# A nanobody at the C-terminal end of an acyl carrier protein

The surface in question is the last helix of an acyl carrier protein from Hyphomicrobiales, together with its short tail and the nearby start of the chain. It offers a binder nonpolar side chains, charged ones and exposed backbone.

The target sequence is MSTSTTKLADIIREALELPDTYPADKLMYSETPGWDSLAHMRIVAAVEEHFNIMMELDDITDFSDYDKGRAILIRHGV

The binder, a nanobody of 112 residues, starts as EVQLVESGGGLVQAGGSLRLSCVASGIIVEDYNLAWYRQPPGNERDWVATIMKTSTTYADSVKGRFTVSRDNAKNTLYLQMNSLEPEDTATYYCWDADDNIWGQGTLVTVSS

Modelled complex:
Amino acid sequence: MSTSTTKLADIIREALELPDTYPADKLMYSETPGWDSLAHMRIVAAVEEHFNIMMELDDITDFSDYDKGRAILIRHGV
Amino acid sequence: EVQLVESGGGLVQAGGSLRLSCVASGIIVEDYNLAWYRQPPGNERDWVATIMKTSTTYADSVKGRFTVSRDNAKNTLYLQMNSLEPEDTATYYCWDADDNIWGQGTLVTVSS
């Protein structure tokens, strides 16, 4: 399993102050506790820093859940 | 040992079509996050398309012309390329994003 898959969930969990065991498939913008627009930009910044990528506006807008985040990473080759 | 083997590349005239195959072993293509990338001569690898269990997405430059599909019985990923243009000339790679495994690539040349 790729370390990118594991790390993405950890970044979101840490930004939202969720337990390490919070299910990755339940990580959803505006549904997961604390994932509002401010937290969203913190998550984006943490992802950009960790993976050394620059998310485009369309990426940021499309990043609505863990699976969408994984797809964004894949299109950036990480 | 995961292996990905691309095939189906070749020379085609602009406006033509070509279908690439990526035969996988060591993984089940139905369950994995897989992508097509391409590397134009003298350039970096560019993302082409991603297929996940939940979605299929495409780079803007290929939307409406390229289609990704799976044949689970043959454990194979396909890239159907239509309306090809010289700018599509590249070595095409299949990528297992979950294991970070690349195929060896297949060359597509589109002549004007």

Numbering runs sequentially along each chain, without an antibody scheme. All structures and effects here come from computer prediction, and none has been measured. Each design is made from, and compared with, the best one so far, called the reference.

At the outset, the binder's N33, T50, W95 and A97 gather around target I74. Framework Y37 hydrogen-bonds to the backbone of target I74, R75 and G77, and framework W47 lies against target R75.

## The CDR loops along the helix

The first design makes N33D in CDR1 and A97F in CDR3, replacing residues that both rest on target I74. Predicted affinity rises, and this becomes the reference. D33 forms a salt bridge with target R70, while F97 spreads across target S4, R70, L73, I74 and V78. Charge pairing and the covering of nonpolar surface could both contribute.

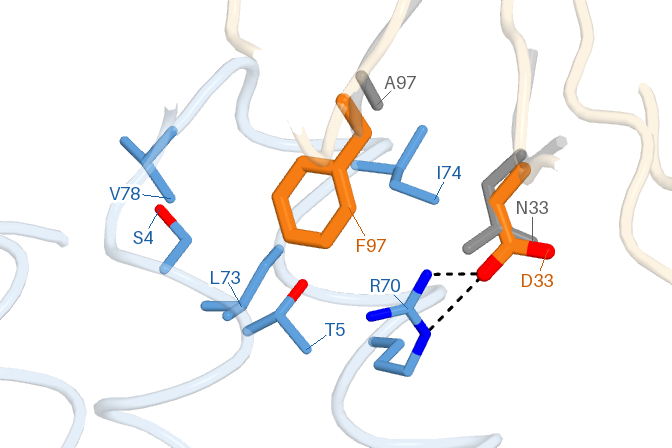
N33D and A97F near target R70, L73, I74 and V78, with old side chains gray, new ones orange and target residues blue. Each close-up shows one of several predicted models, with close polar atoms joined by dashes; the text goes by what most predictions agree on, which may be fewer bonds.

Next come M52G and N100K. In CDR2, M52 leans on target D67 and A71, whereas N100 in CDR3 has no lasting partner. Predicted binding is sharply reduced, and the pair is dropped. The model cannot place this binder reliably. Glycine would give up methionine's contact with the helix, although the lysine may also matter.

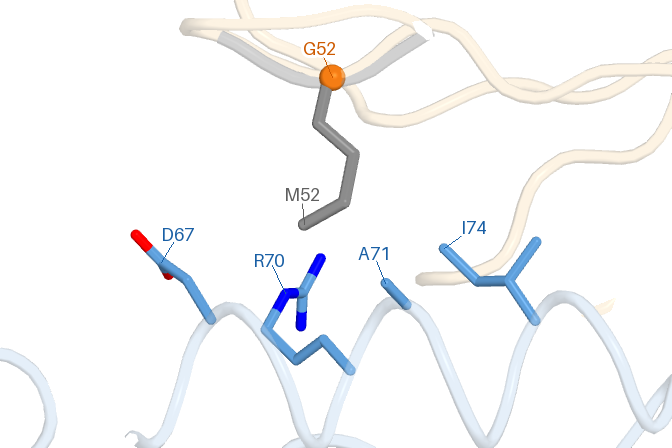
M52G beside target D67, R70, A71 and I74, overlaid on the earlier design's pose.

T57D alters a CDR2 residue with no regular target contact. It comes with D98S, which removes a salt bridge to target R70 and a hydrogen bond to target T5. The modelled interaction gets stronger, so both enter the reference. D57 pairs with target R75, and S98 only grazes target T3. Binder M52 also reaches R70 now. Giving each arginine its own aspartate may be more useful than having both D33 and D98 on R70.

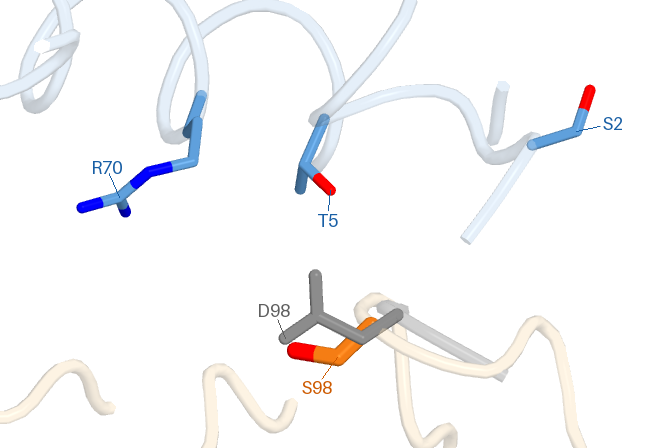
D98S with target S2, T5 and R70.

## The nonpolar surface around I74

M52N and F97E put polar groups in place of the methionine on target D67, R70 and A71 and the ring over target L73, I74 and V78. Predicted affinity falls steeply, and the reference stands. No dependable complex emerges. Burying a carboxylate against nonpolar side chains is usually costly, and asparagine lacks methionine's reach, so either could be responsible.

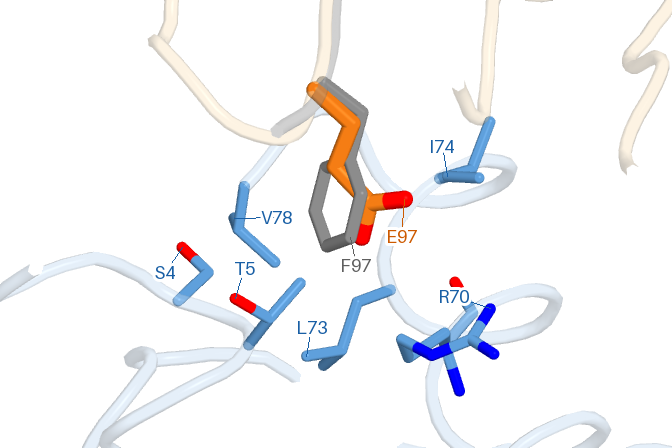
F97E overlaid on the earlier pose, among target S4, T5, R70, L73, I74 and V78.

Another design combines W95M with F97Y. In CDR3, W95 covers target I74, G77 and V78, next to the surface under F97. The modelled interaction gets much weaker, and neither substitution is kept. The binding geometry is uncertain. Methionine lacks tryptophan's broad, flat face and tyrosine adds a hydroxyl, but this design alone cannot separate those effects.

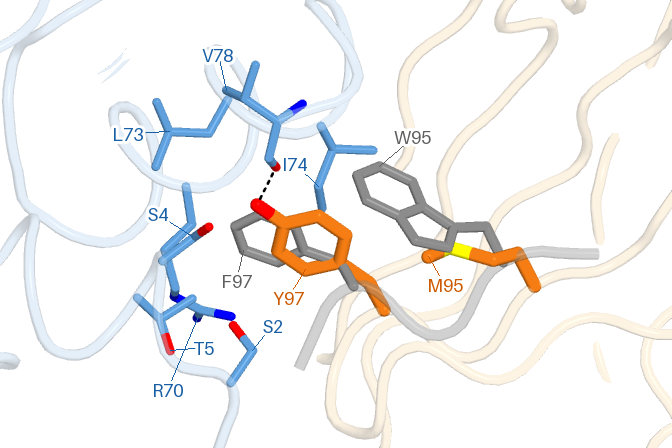
W95M and F97Y near target S4, L73, I74 and V78.

## The arginines and the edge of CDR3

D33E lengthens the side chain paired with target R70, and D99E does the same to a CDR3 residue without a stable contact. Predicted binding is greatly reduced, leaving the reference as it is. The model finds no convincing arrangement. Both charges are preserved, so side-chain length or loop shape may be the issue.

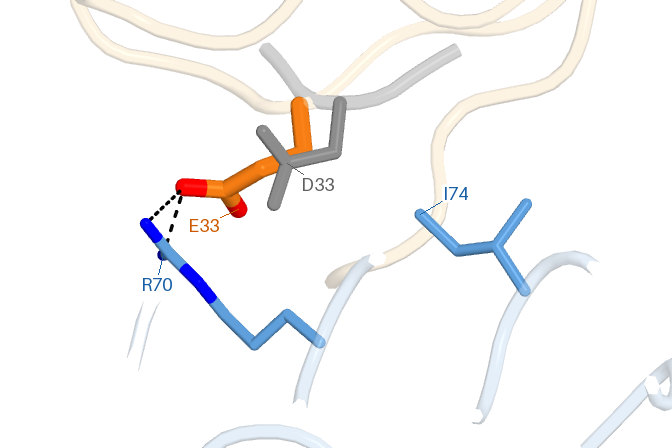
D33E next to target R70 and I74.

M52G and N100K return, now with D99N. Of the original residues, only M52 consistently meets the target, at D67, R70 and A71. Predicted affinity again falls far, and all three are discarded. The binder has no well-defined placement. Losing the methionine is a plausible cause, but M52G is accompanied by N100K both times.

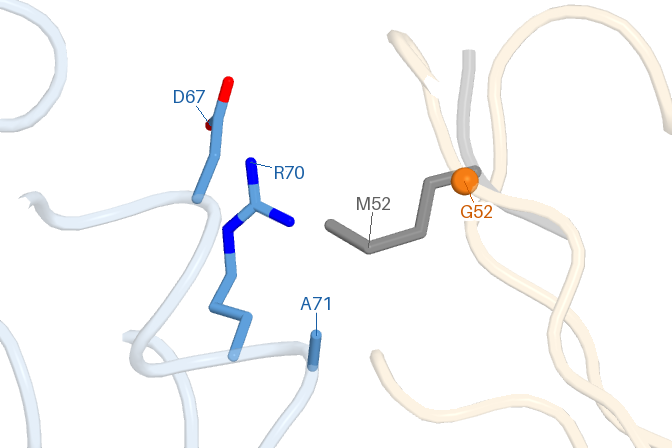
M52G on the earlier design's pose, facing target D67, R70 and A71.

F97Y is now paired with S98T. The phenylalanine touches target S4, T5, R70, L73, I74 and V78, and the serine brushes target T3. Predicted binding is essentially unchanged, and the reference is retained. Y97 hydrogen-bonds to the backbone of target V78 but leaves R70 and L73, while T98 has no steady partner. Binder Y37 and W95 also lose some packing, so the new bond may simply offset lost contact. Since tyrosine is tolerated here, suspicion in the earlier pairing shifts to W95M.

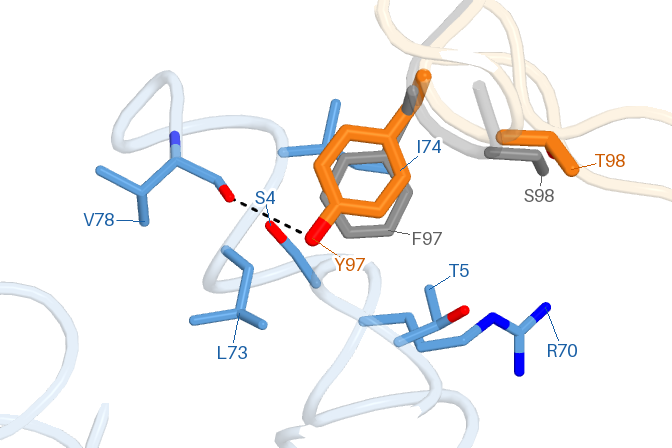
F97Y and S98T with target S4, T5, R70, L73, I74 and V78.

D57Y replaces the partner of target R75, while D99H changes a residue that stays clear of the target. The modelled interaction gets far weaker, and the design is set aside. Y57 settles against target K68 and A71, and H99 finds no regular contact. The ring's packing apparently does not make up for the lost salt bridge, though removing a second negative charge may add to the cost.

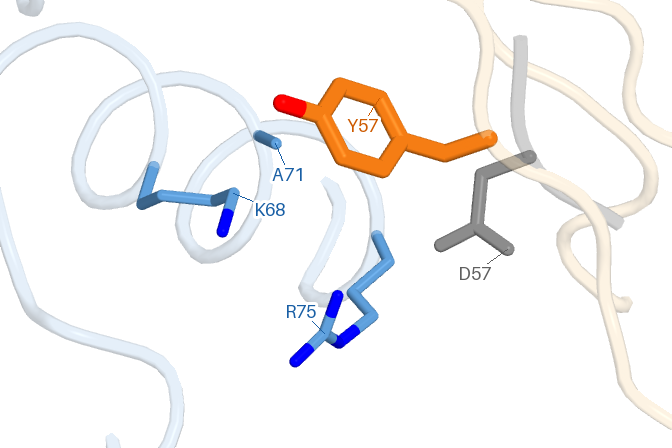
D57Y among target K68, A71 and R75.

M52V shortens the side chain lying along target D67, R70 and A71, and D99S alters the noncontacting aspartate. Predicted affinity falls a long way, so the reference holds. The complex is too uncertain to read contacts from. Valine is nonpolar but short and branched, which suggests that position 52 needs reach as well, unless D99S is responsible.

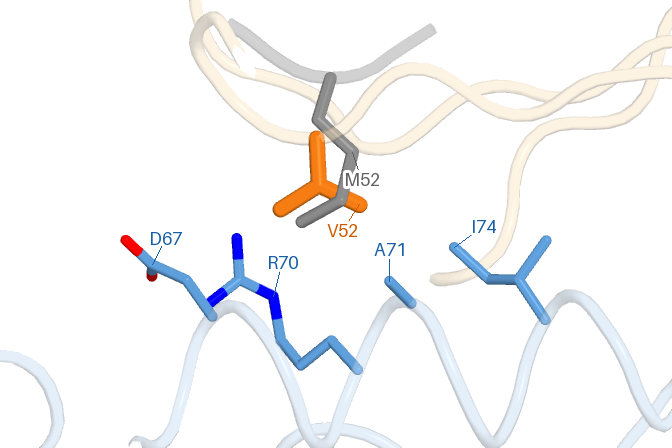
M52V beside target D67, R70, A71 and I74.

D33N, D57G and D99L remove three negative charges, the first two paired with target R70 and R75 and the last unpaired. Predicted binding is heavily reduced, and none is carried forward. No trustworthy pose results. Losing both salt bridges is the natural explanation, although the individual costs are unknown.

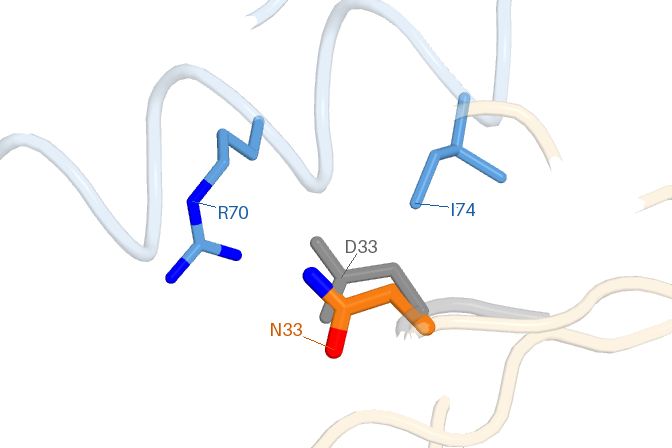
D33N near target R70 and I74, superimposed on the earlier pose.

## From the helix face to the tail

T54I changes a CDR2 residue that just skims target D67, and F97G deletes the ring covering target L73, I74 and V78. The modelled interaction gets dramatically weaker, and the reference stays. The model does not settle on a complex. Glycine would uncover that nonpolar surface and could loosen CDR3, which makes it the likelier cause.

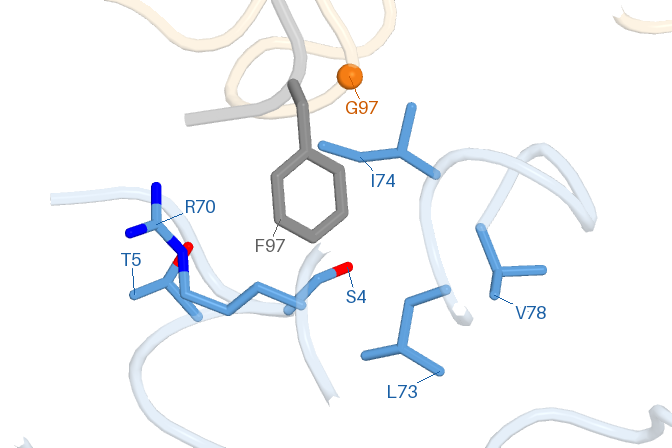
F97G with target S4, T5, R70, L73, I74 and V78.

W95M appears with D99E, changing the tryptophan on target I74, G77 and V78 and the aspartate outside the contact surface. Predicted affinity falls sharply, and both are left behind. The placement is unreliable. Both W95M designs fit a need for tryptophan's large ring, but both D99E designs also fare badly, so the cause remains shared or uncertain.

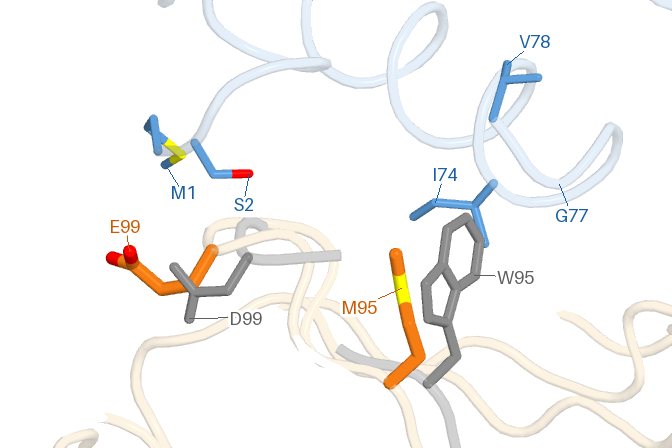
W95M and D99E with target M1, S2, I74, G77 and V78.

The next design carries V29I, T50L and S98Q. V29 in CDR1 has no persistent contact, T50 in CDR2 touches target I74, and S98 lightly meets target T3. Predicted binding is improved, making this the reference. L50 extends over target A71, I74 and R75, while I29 stays off the target and Q98 only brushes T3 and T5. A fuller nonpolar fit from leucine is the most visible explanation, though it is not tested alone.

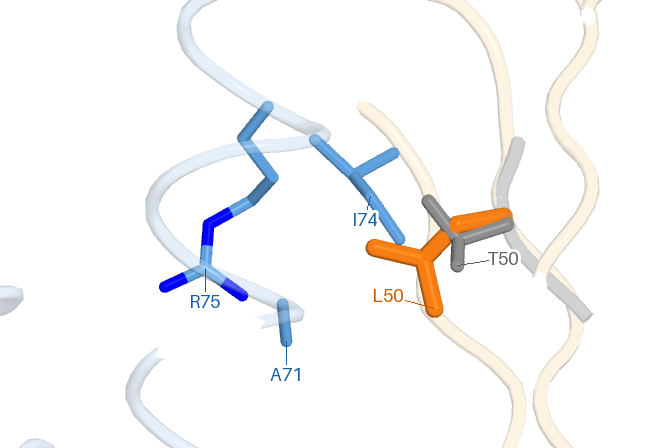
T50L against target A71, I74 and R75.

## Between R70 and R75

D33P replaces the aspartate that pairs with target R70 and touches I74, while L50F enlarges the residue on target A71, I74 and R75. The modelled interaction gets much weaker, and the reference is kept. There is no credible pose to inspect. Proline removes the charge and constrains the backbone, and phenylalanine may be too bulky for the leucine's space.

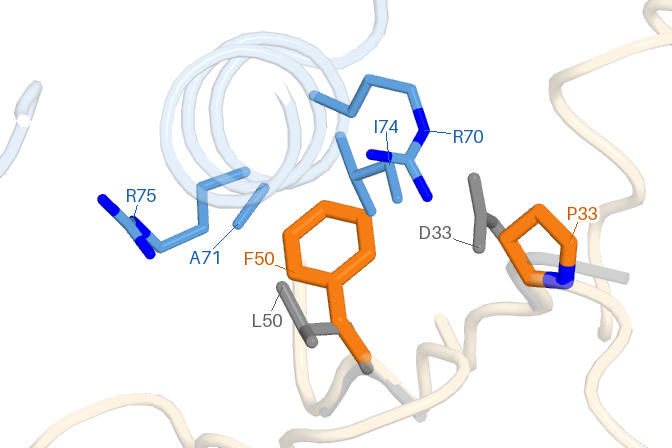
D33P and L50F laid onto the earlier pose, with target R70, A71, I74 and R75.

D33L and D57L put leucines in place of the partners of target R70 and R75. Predicted affinity falls drastically, so neither stays. The model cannot locate the binder with confidence. Leucine resembles aspartate in shape but cannot pair with arginine, which points toward charge as the useful property at one or both positions.

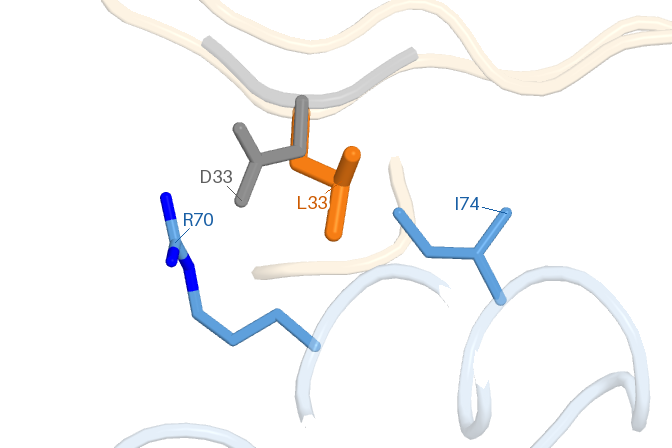
D33L near target R70 and I74, overlaid on the earlier pose.

D33W brings a large ring to the position facing target R70 and I74, and Q98H changes the residue glancing off target T3 and T5. Predicted binding is reduced by a wide margin, and the pair is rejected. The pose is unresolved. Tryptophan can stack on arginine, but here it would forfeit the salt bridge and might crowd its neighbors. Histidine's part is unknown.

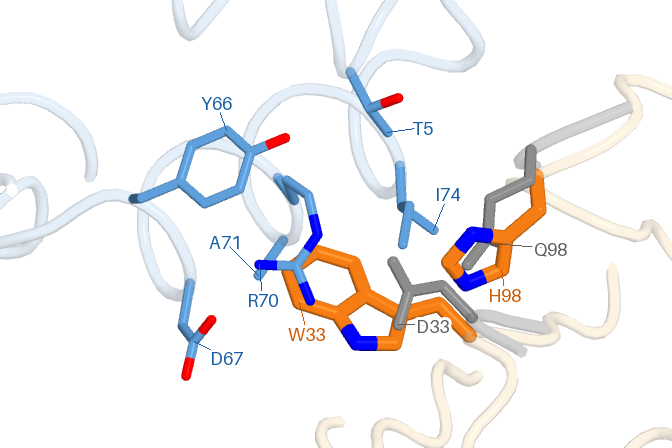
D33W and Q98H on the earlier pose, near target T5, D67, R70 and I74.

L50F and W95F place phenylalanines on either side of target I74, where L50 also touches A71 and R75 and W95 also touches G77 and V78. The modelled interaction gets far weaker, and the reference is unchanged. No firm binding geometry is found. One side chain grows as the other shrinks, so crowding, a gap or both may be involved.

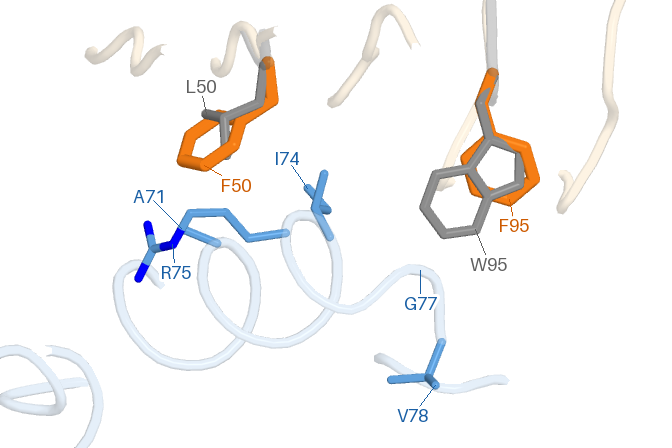
L50F and W95F superimposed on the earlier pose, with target A71, I74, R75, G77 and V78.

## The whole interface

The best design overall differs from the start by V29I, N33D, T50L, T57D, A97F and D98Q. Its predicted binding is greatly improved, and the model is confident in its interface.

Its sequence is EVQLVESGGGLVQAGGSLRLSCVASGIIIEDYDLAWYRQPPGNERDWVALIMKTSTDYADSVKGRFTVSRDNAKNTLYLQMNSLEPEDTATYYCWDFQDNIWGQGTLVTVSS

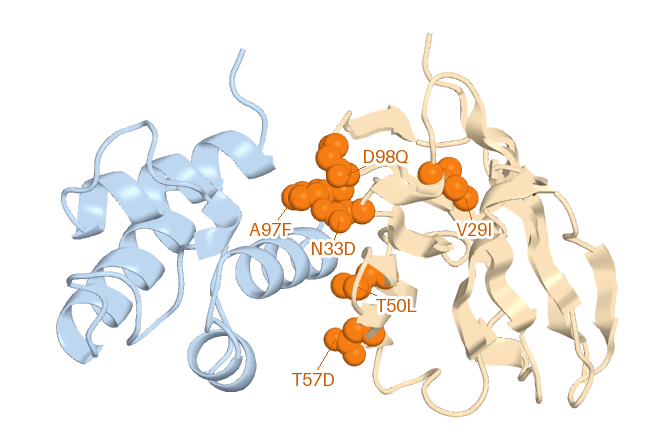
The final complex, with the target pale blue, the binder pale orange and side chains that differ from the start as orange spheres.

The predictions favor close nonpolar packing around target I74. On the binder, that means leucine at 50, a long methionine at 52, tryptophan at 95 and an aromatic ring at 97, where phenylalanine and tyrosine look comparable. Aspartates at 33 and 57 flank this core, pairing with target R70 and R75. Framework Y37 and W47, never varied, hold the end of the helix. Position 98 appears permissive, accepting serine, threonine or glutamine.

The predictions disfavor designs that shorten 52, shrink 95, put phenylalanine at 50, give 97 a negative charge or no side chain, or replace either bridging aspartate, even with glutamate at 33. These lessons come from combined substitutions, so each is an inference. Binder D99 and N100 also deserve caution: neither steadily touches the target, yet every design that changes them has much lower predicted affinity, always alongside a substitution at a contact position.